# Side-chain changes in a nanobody against an IS30-like HTH domain protein

The target is a transposase IS30-like HTH domain-containing protein from Eubacteriales.

Target sequence: MERRKYKRLSYEDRLRAEKMYKTGMSIAQVAEQLGVTRSTIYRDYKRGVDNRTHTYSAELAQQNLFR

Starting nanobody (VHH), numbered sequentially: QVQLQESGGGLVMTGGSLRLSCAVSGRTFGIQDVAWFRQAPGKEREFVSGMNVIVDSTYSADSVKDRFTISRDKTKNTVYLQMNSLKPEDTAVYYCAAARAGEDFDGTRSSSYVYWGQGTQVTVSS

The predicted pose of the binder on its target:
């Protein structure tokens, strides 16, 4: 039986994602680098888009986990 | 290199509608925001409406947010600006712009955008 790999994004993961976002890396590439699904990255990006600058912020994504 | 080509401008009566198109071509990998700016004679270029194309979120200047809608057709690599309830003060050259993300990125600032089209004239008459 093959184990399914589950990984939740840590704040450190989100900081890495923010750097990768700023370099133009695709969601698929970021997901591969962090060992999570594309859907996980997409949802985190939507969680973290800053209403002022309209770009991804790891800090905001982390804050919005409890909303 | 990214090329942007606007179309759809023209003359329209107050209260009318226009739909602007921005065709995006070239090396489009890594484009994160596409936005519309406008510049009226004697005025500075100002932000109109933008889209983060990674998550499909949109944002607009307060002066147009109830009348203008930005959208895109992913299959045609085209971004649209639907302009309704047009007023004479909307008269301007409209520019499409595209950006890659950076450290000081702000989607409402023209300085955040690297690629620009040549513009399309919109004239709203009384």
């Amino acid at each position: 039986m093959e184990r399914r790999k589950y990984k939740r994004l840590s704040y450190e993961d989100r900081l890495r994602a923010e750097k990768m976002y700023k370099t133009g890396m695709s969601i698929a590439q970021v997901a591969e680098q962090l060992g999570v699904t594309r859907s996980t990255i997409y949802r985190d990006y939507k969680r973290g888009v800053d209403n002022r600058t309209h770009t991804y912020s790891a800090e905001l994504a982390q804050q919005n986990l409890f909303r | 290199q990214v090329q942007l080509q606007e179309s759809g401008g023209g003359l329209v009566m107050t209260g009318g509608s226009l739909r602007l198109s921005c065709a995006v071509s070239g090396r489009t990998f890594g484009i994160q925001d596409v936005a519309w700016f406008r510049q009226a004679p004697g005025k500075e270029r100002e932000f109109v409406s933008g889209m983060n194309v990674i998550v499909d979120s949109t944002y607009s200047a307060d002066s147009v947010k109830d009348r203008f809608t930005i959208s895109r057709d992913k299959t045609k690599n085209t971004v649209y600006l639907q302009m309704n309830s047009l007023k004479p003060e909307d008269t301007a050259v409209y520019y499409c712009a595209a950006a890659r993300a950076g450290e000081d990125f702000d989607g409402t600032r023209s300085s955040s955008y690297v690629y620009w089209g040549q513009g399309t004239q919109v004239t709203v008459s009384s």

All structures and effects on binding described here are inferred by computation, not observed in experiments.

## The nanobody's CDR loops

The first trial, E103K in CDR3, ranks lower than the starting design, which remains the incumbent, the best design so far. The mutation reverses a negative charge, but neither version docks reliably, so no contact can account for the result.

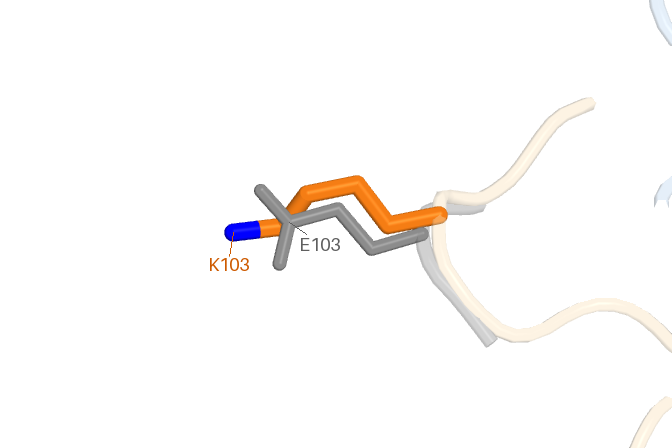
E103K, with the old binder laid onto the new pose, the old side chain gray and the new one orange; target residues, blue in close-ups, are here too distant to be drawn. Each close-up shows one of several predicted models, with close polar atoms joined by dashes; the description keeps to bonds found in a majority of the models.

Y59H, in CDR2, is predicted to weaken binding. Histidine offers a smaller, more polar ring than tyrosine, although with the binding mode still unsettled the cause is unclear.

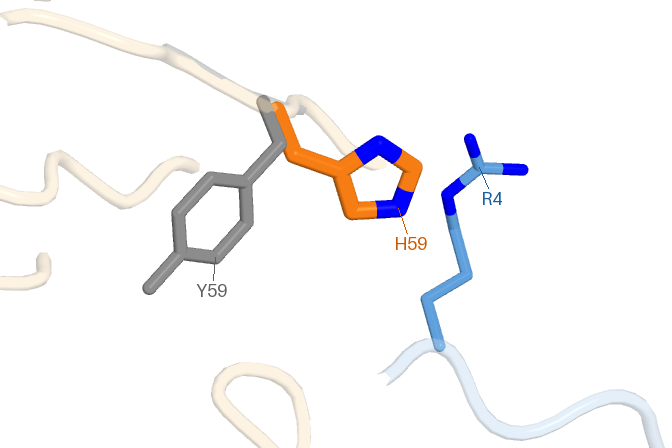
Y59H beside target R4, with the old binder laid onto the new pose.

With A101L in CDR3, predicted affinity falls. The added hydrophobic bulk does not give the nanobody a definite place on the target, and alanine stays.

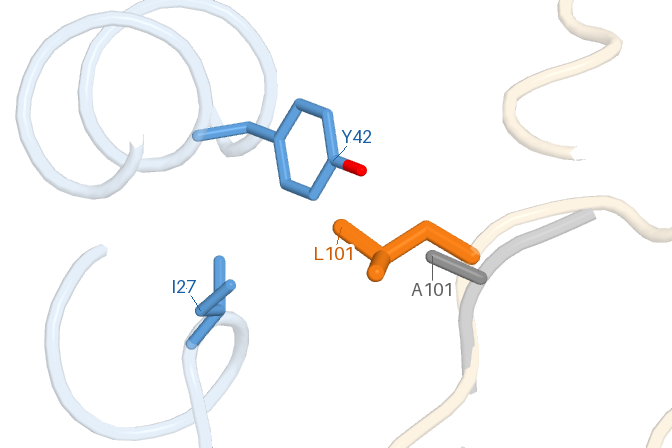
A101L with target I27 and Y42, the old binder superposed on the new pose.

G107E, also in CDR3, ranks lower. Glutamate adds charge and restricts a flexible backbone, but the complex is too uncertain to show whether either matters.

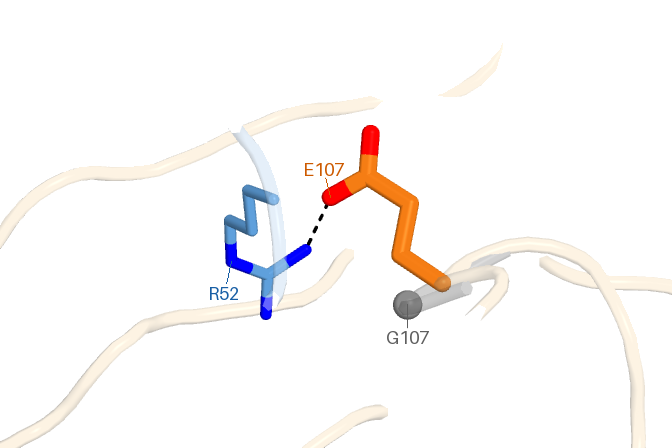
G107E near target R52, with the old binder laid onto the new pose.

The CDR1 mutation F29N lowers predicted affinity as well. A small amide replaces an aromatic ring, again without a trustworthy pose to interpret.

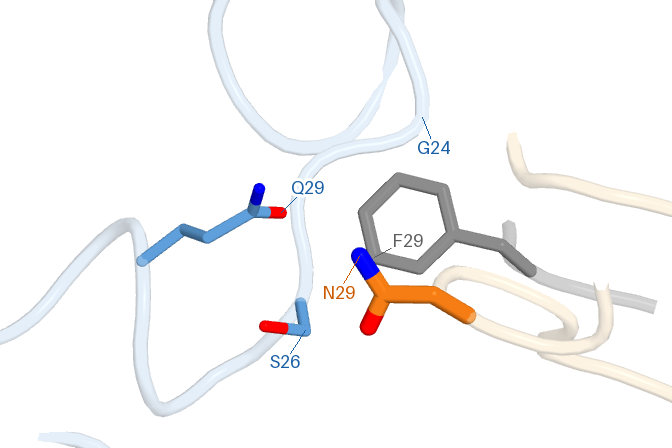
F29N with target G24, S26 and Q29.

D106N, in CDR3, ranks far higher and becomes the incumbent. The nanobody now has a well-defined modelled position, with its N106 resting against T53 in a target loop. Asparagine keeps nearly the shape of aspartate while losing the charge and gaining a hydrogen-bond donor. A neutral amide is cheaper to withdraw from water, which may let CDR3 settle onto this loop.

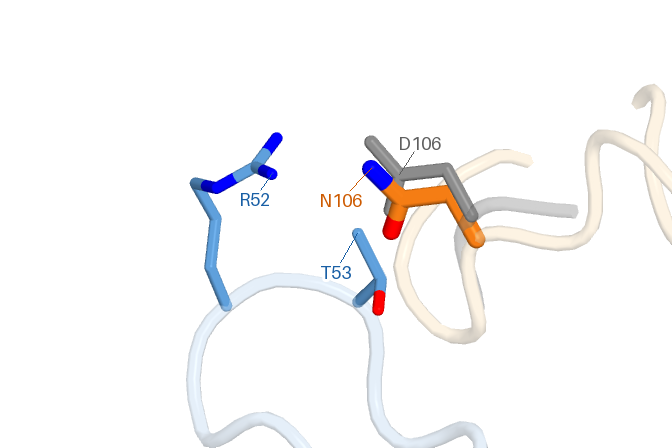
D106N with target R52 and T53.

## CDR2 and the target's ring side chains

I54T is predicted to weaken binding greatly. In the incumbent, binder I54 lies against I27 and Y45, both in target helices; with threonine, the pose becomes unreliable. The shorter side chain and its hydroxyl probably cover this hydrophobic patch poorly.

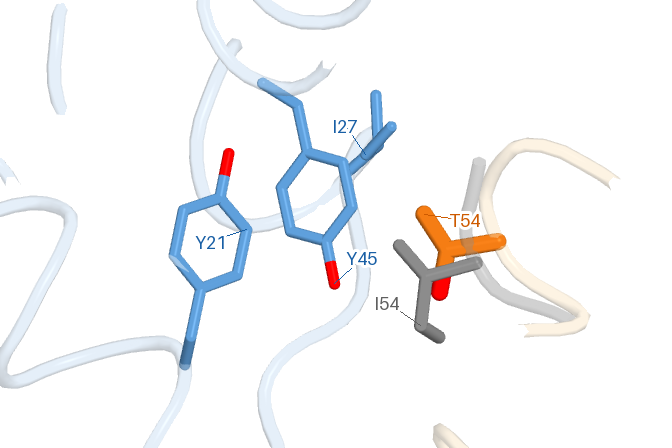
I54T among target Y21, I27 and Y45.

I54Q likewise ranks far lower and leaves the docking uncertain. Glutamine has the length that threonine lacks, so reach alone seems insufficient. Together, the two trials suggest that target I27 and Y45 favor a nonpolar partner, and isoleucine is retained.

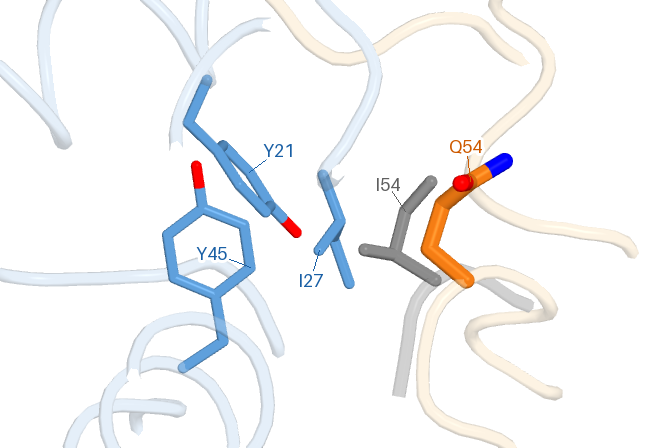
I54Q with target Y21, I27 and Y45, the variant laid onto the earlier design's pose.

Predicted affinity is essentially unchanged by Y59F. Either ring lies against target H54, and the variant adds a contact between binder F105 and target T55. The tyrosine hydroxyl appears dispensable, but the mutation is not carried forward.

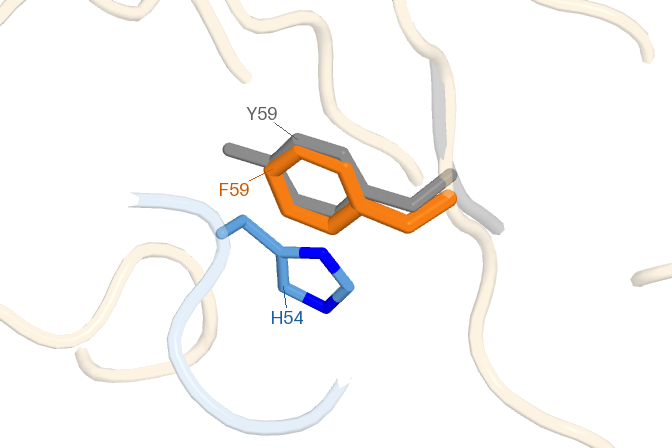
Y59F beside target H54.

## Around target Y21 and the T53–T55 loop

N106S ranks lower than the incumbent. Serine still touches target T53, so the identity of the partner does not explain the drop. Since both aspartate and serine fare worse than asparagine, the position seems to favor the amide's size or bonding pattern as well as its neutrality.

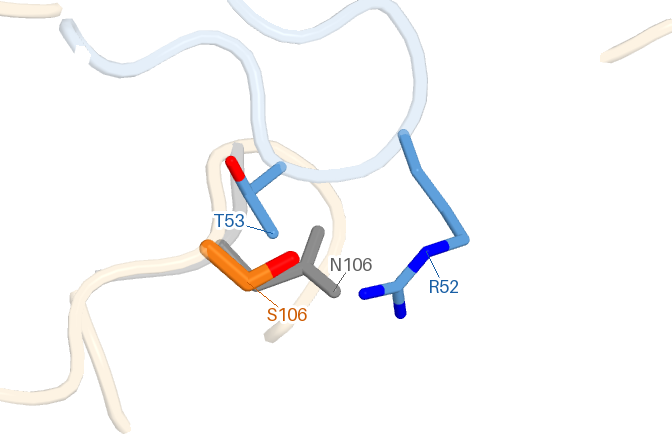
N106S with target R52 and T53.

Predicted affinity falls with Q32I in CDR1. Glutamine leans on target Y21, whereas isoleucine finds no lasting partner. Elsewhere, binder N52 loses its hydrogen bond to the backbone of target H54, and a new contact between binder A101 and target T23 apparently fails to compensate.

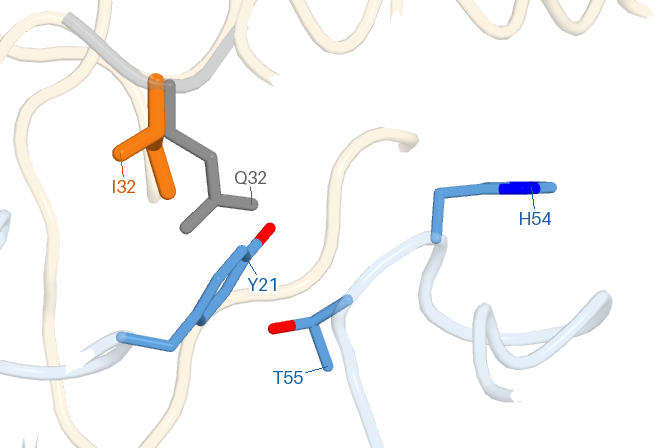
Q32I with target Y21, H54 and T55.

F105S, in CDR3, is predicted to weaken binding sharply. The phenylalanine only grazes target T53, H54 and T55, yet without it the nanobody has no dependable placement. Such light contacts hardly explain so large a loss; the ring may instead support the conformation of CDR3.

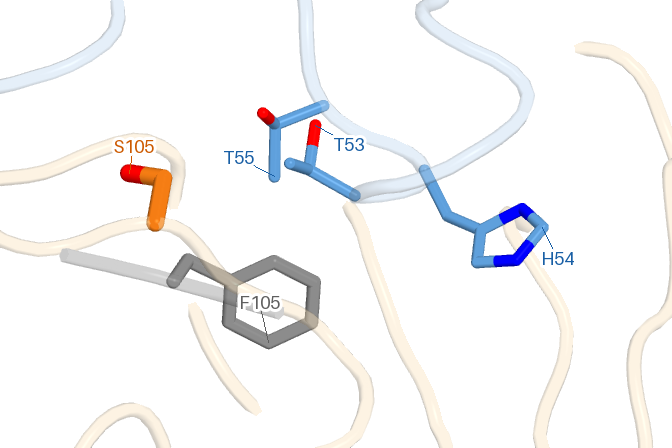
F105S with target T53, H54 and T55.

## The CDR2 backbone

T58P ranks higher and joins D106N in the incumbent. Neither threonine nor proline keeps a persistent contact with the target, so the interface offers no direct explanation. Proline restricts backbone rotation and might hold CDR2 in a suitable shape.

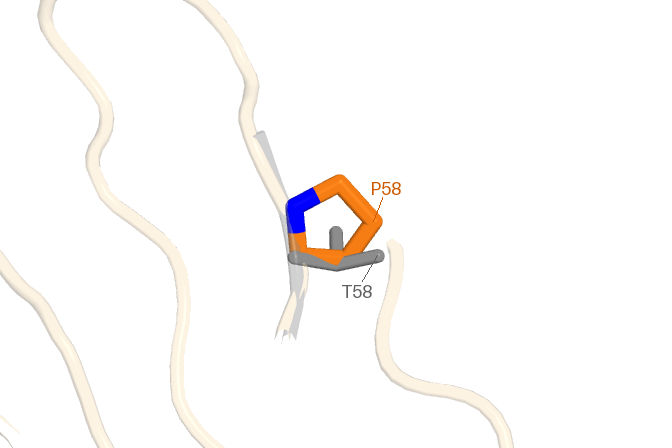
T58P, with no target residue near enough to be drawn.

## CDR1 and CDR3 at the target surface

Q32R is predicted to weaken binding relative to D106N+T58P. In that incumbent, glutamine both touches target Y21 and hydrogen-bonds to it. Arginine keeps the packing but bonds to target T55 instead, and the link from binder N52 to the backbone of target H54 disappears. Both replacements of Q32 lose this link, which suggests that glutamine helps keep the surrounding interface aligned.

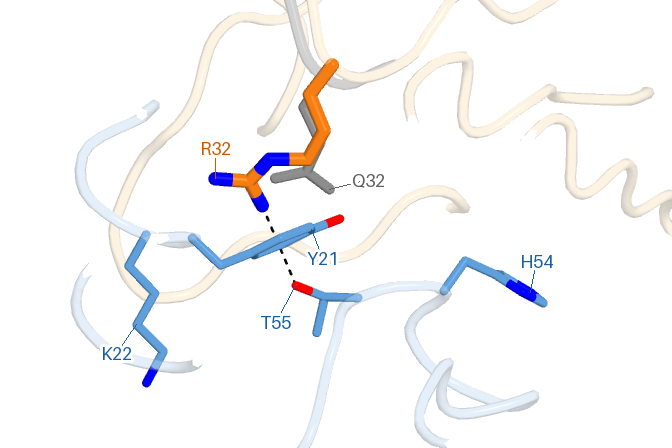
Q32R with target Y21, K22, H54 and T55.

With G30E in CDR1, predicted affinity falls steeply. Glycine just brushes target G24, and the glutamate variant cannot be placed with confidence. There may be no room for a charged side chain here, or CDR1 may need backbone angles that glycine adopts most easily.

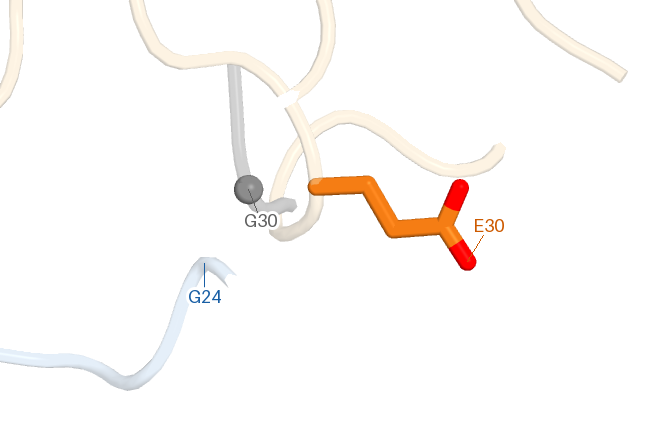
G30E beside target G24.

D33H, in CDR1, is predicted to strengthen binding and is carried forward. Aspartate makes only marginal contact with target H54, whereas histidine packs against that residue and hydrogen-bonds to its backbone. Binder F105 also comes to rest on target T55. That contact arose with Y59F without benefit, so the closer engagement of H54 is the likelier source of the gain.

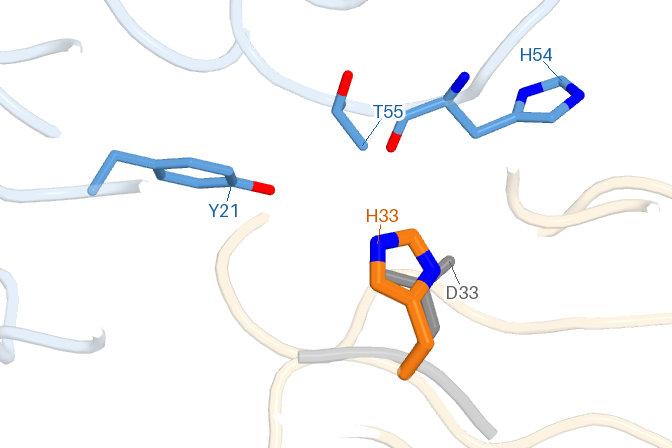
D33H with target Y21, H54 and T55.

T108N, in CDR3, ranks about level with the incumbent and is not adopted. Threonine skims target R52 and H54, while asparagine forms a hydrogen bond to the R52 backbone. The bond may simply replace one with water, for little net benefit.

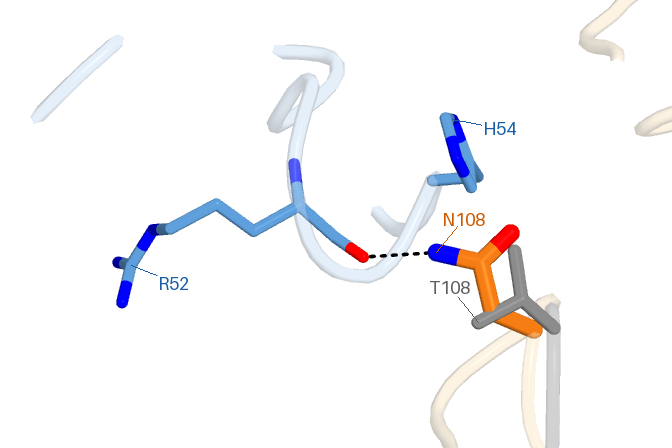
T108N with target R52 and H54.

## The assembled interface

The best design overall is D33H+T58P+D106N, which ranks far higher than the start and has a confidently predicted interface.

Final sequence: QVQLQESGGGLVMTGGSLRLSCAVSGRTFGIQHVAWFRQAPGKEREFVSGMNVIVDSPYSADSVKDRFTISRDKTKNTVYLQMNSLKPEDTAVYYCAAARAGEDFNGTRSSSYVYWGQGTQVTVSS

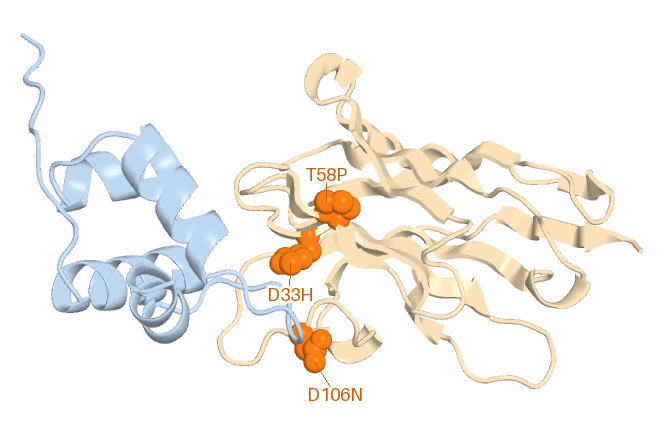
The final complex, with the target pale blue, the binder pale orange and the side chains that differ from the start as orange spheres.

The predictions favor a binder that engages both the target's helices and its T53–T55 loop. On the helices, binder position 54 calls for a nonpolar side chain such as isoleucine, which sits against target Y21, I27 and Y45. Neighboring V55 touches target Y45 and K46, and its backbone hydrogen-bonds to Y42 and K46. Binder A101 meets target K22 and T23, and binder E103 forms a salt bridge with K22. A small residue at 101 and an acid at 103 fit the early results, although those trials lacked reliable poses.

Along the target loop, the predictions favor neutral amides and rings. Binder N106 rests on target T53, and binder G107 bonds to that residue backbone to backbone. Target H54 is met by histidine at binder position 33 and by tyrosine or phenylalanine at 59, while target T55 receives binder F105. Binder N52, itself never mutated, bridges the two regions through hydrogen bonds to target Y21 and the H54 backbone, apparently supported by binder Q32, which bonds to the Y21 backbone.

The changes to avoid, by these predictions, are polar residues at binder position 54, serine at 105, glutamate at 30, isoleucine or arginine at 32, and aspartate or serine at 106. Glycine at 30 and proline at 58 are favored despite little or no contact with the target, possibly because they shape the loops that carry the interface.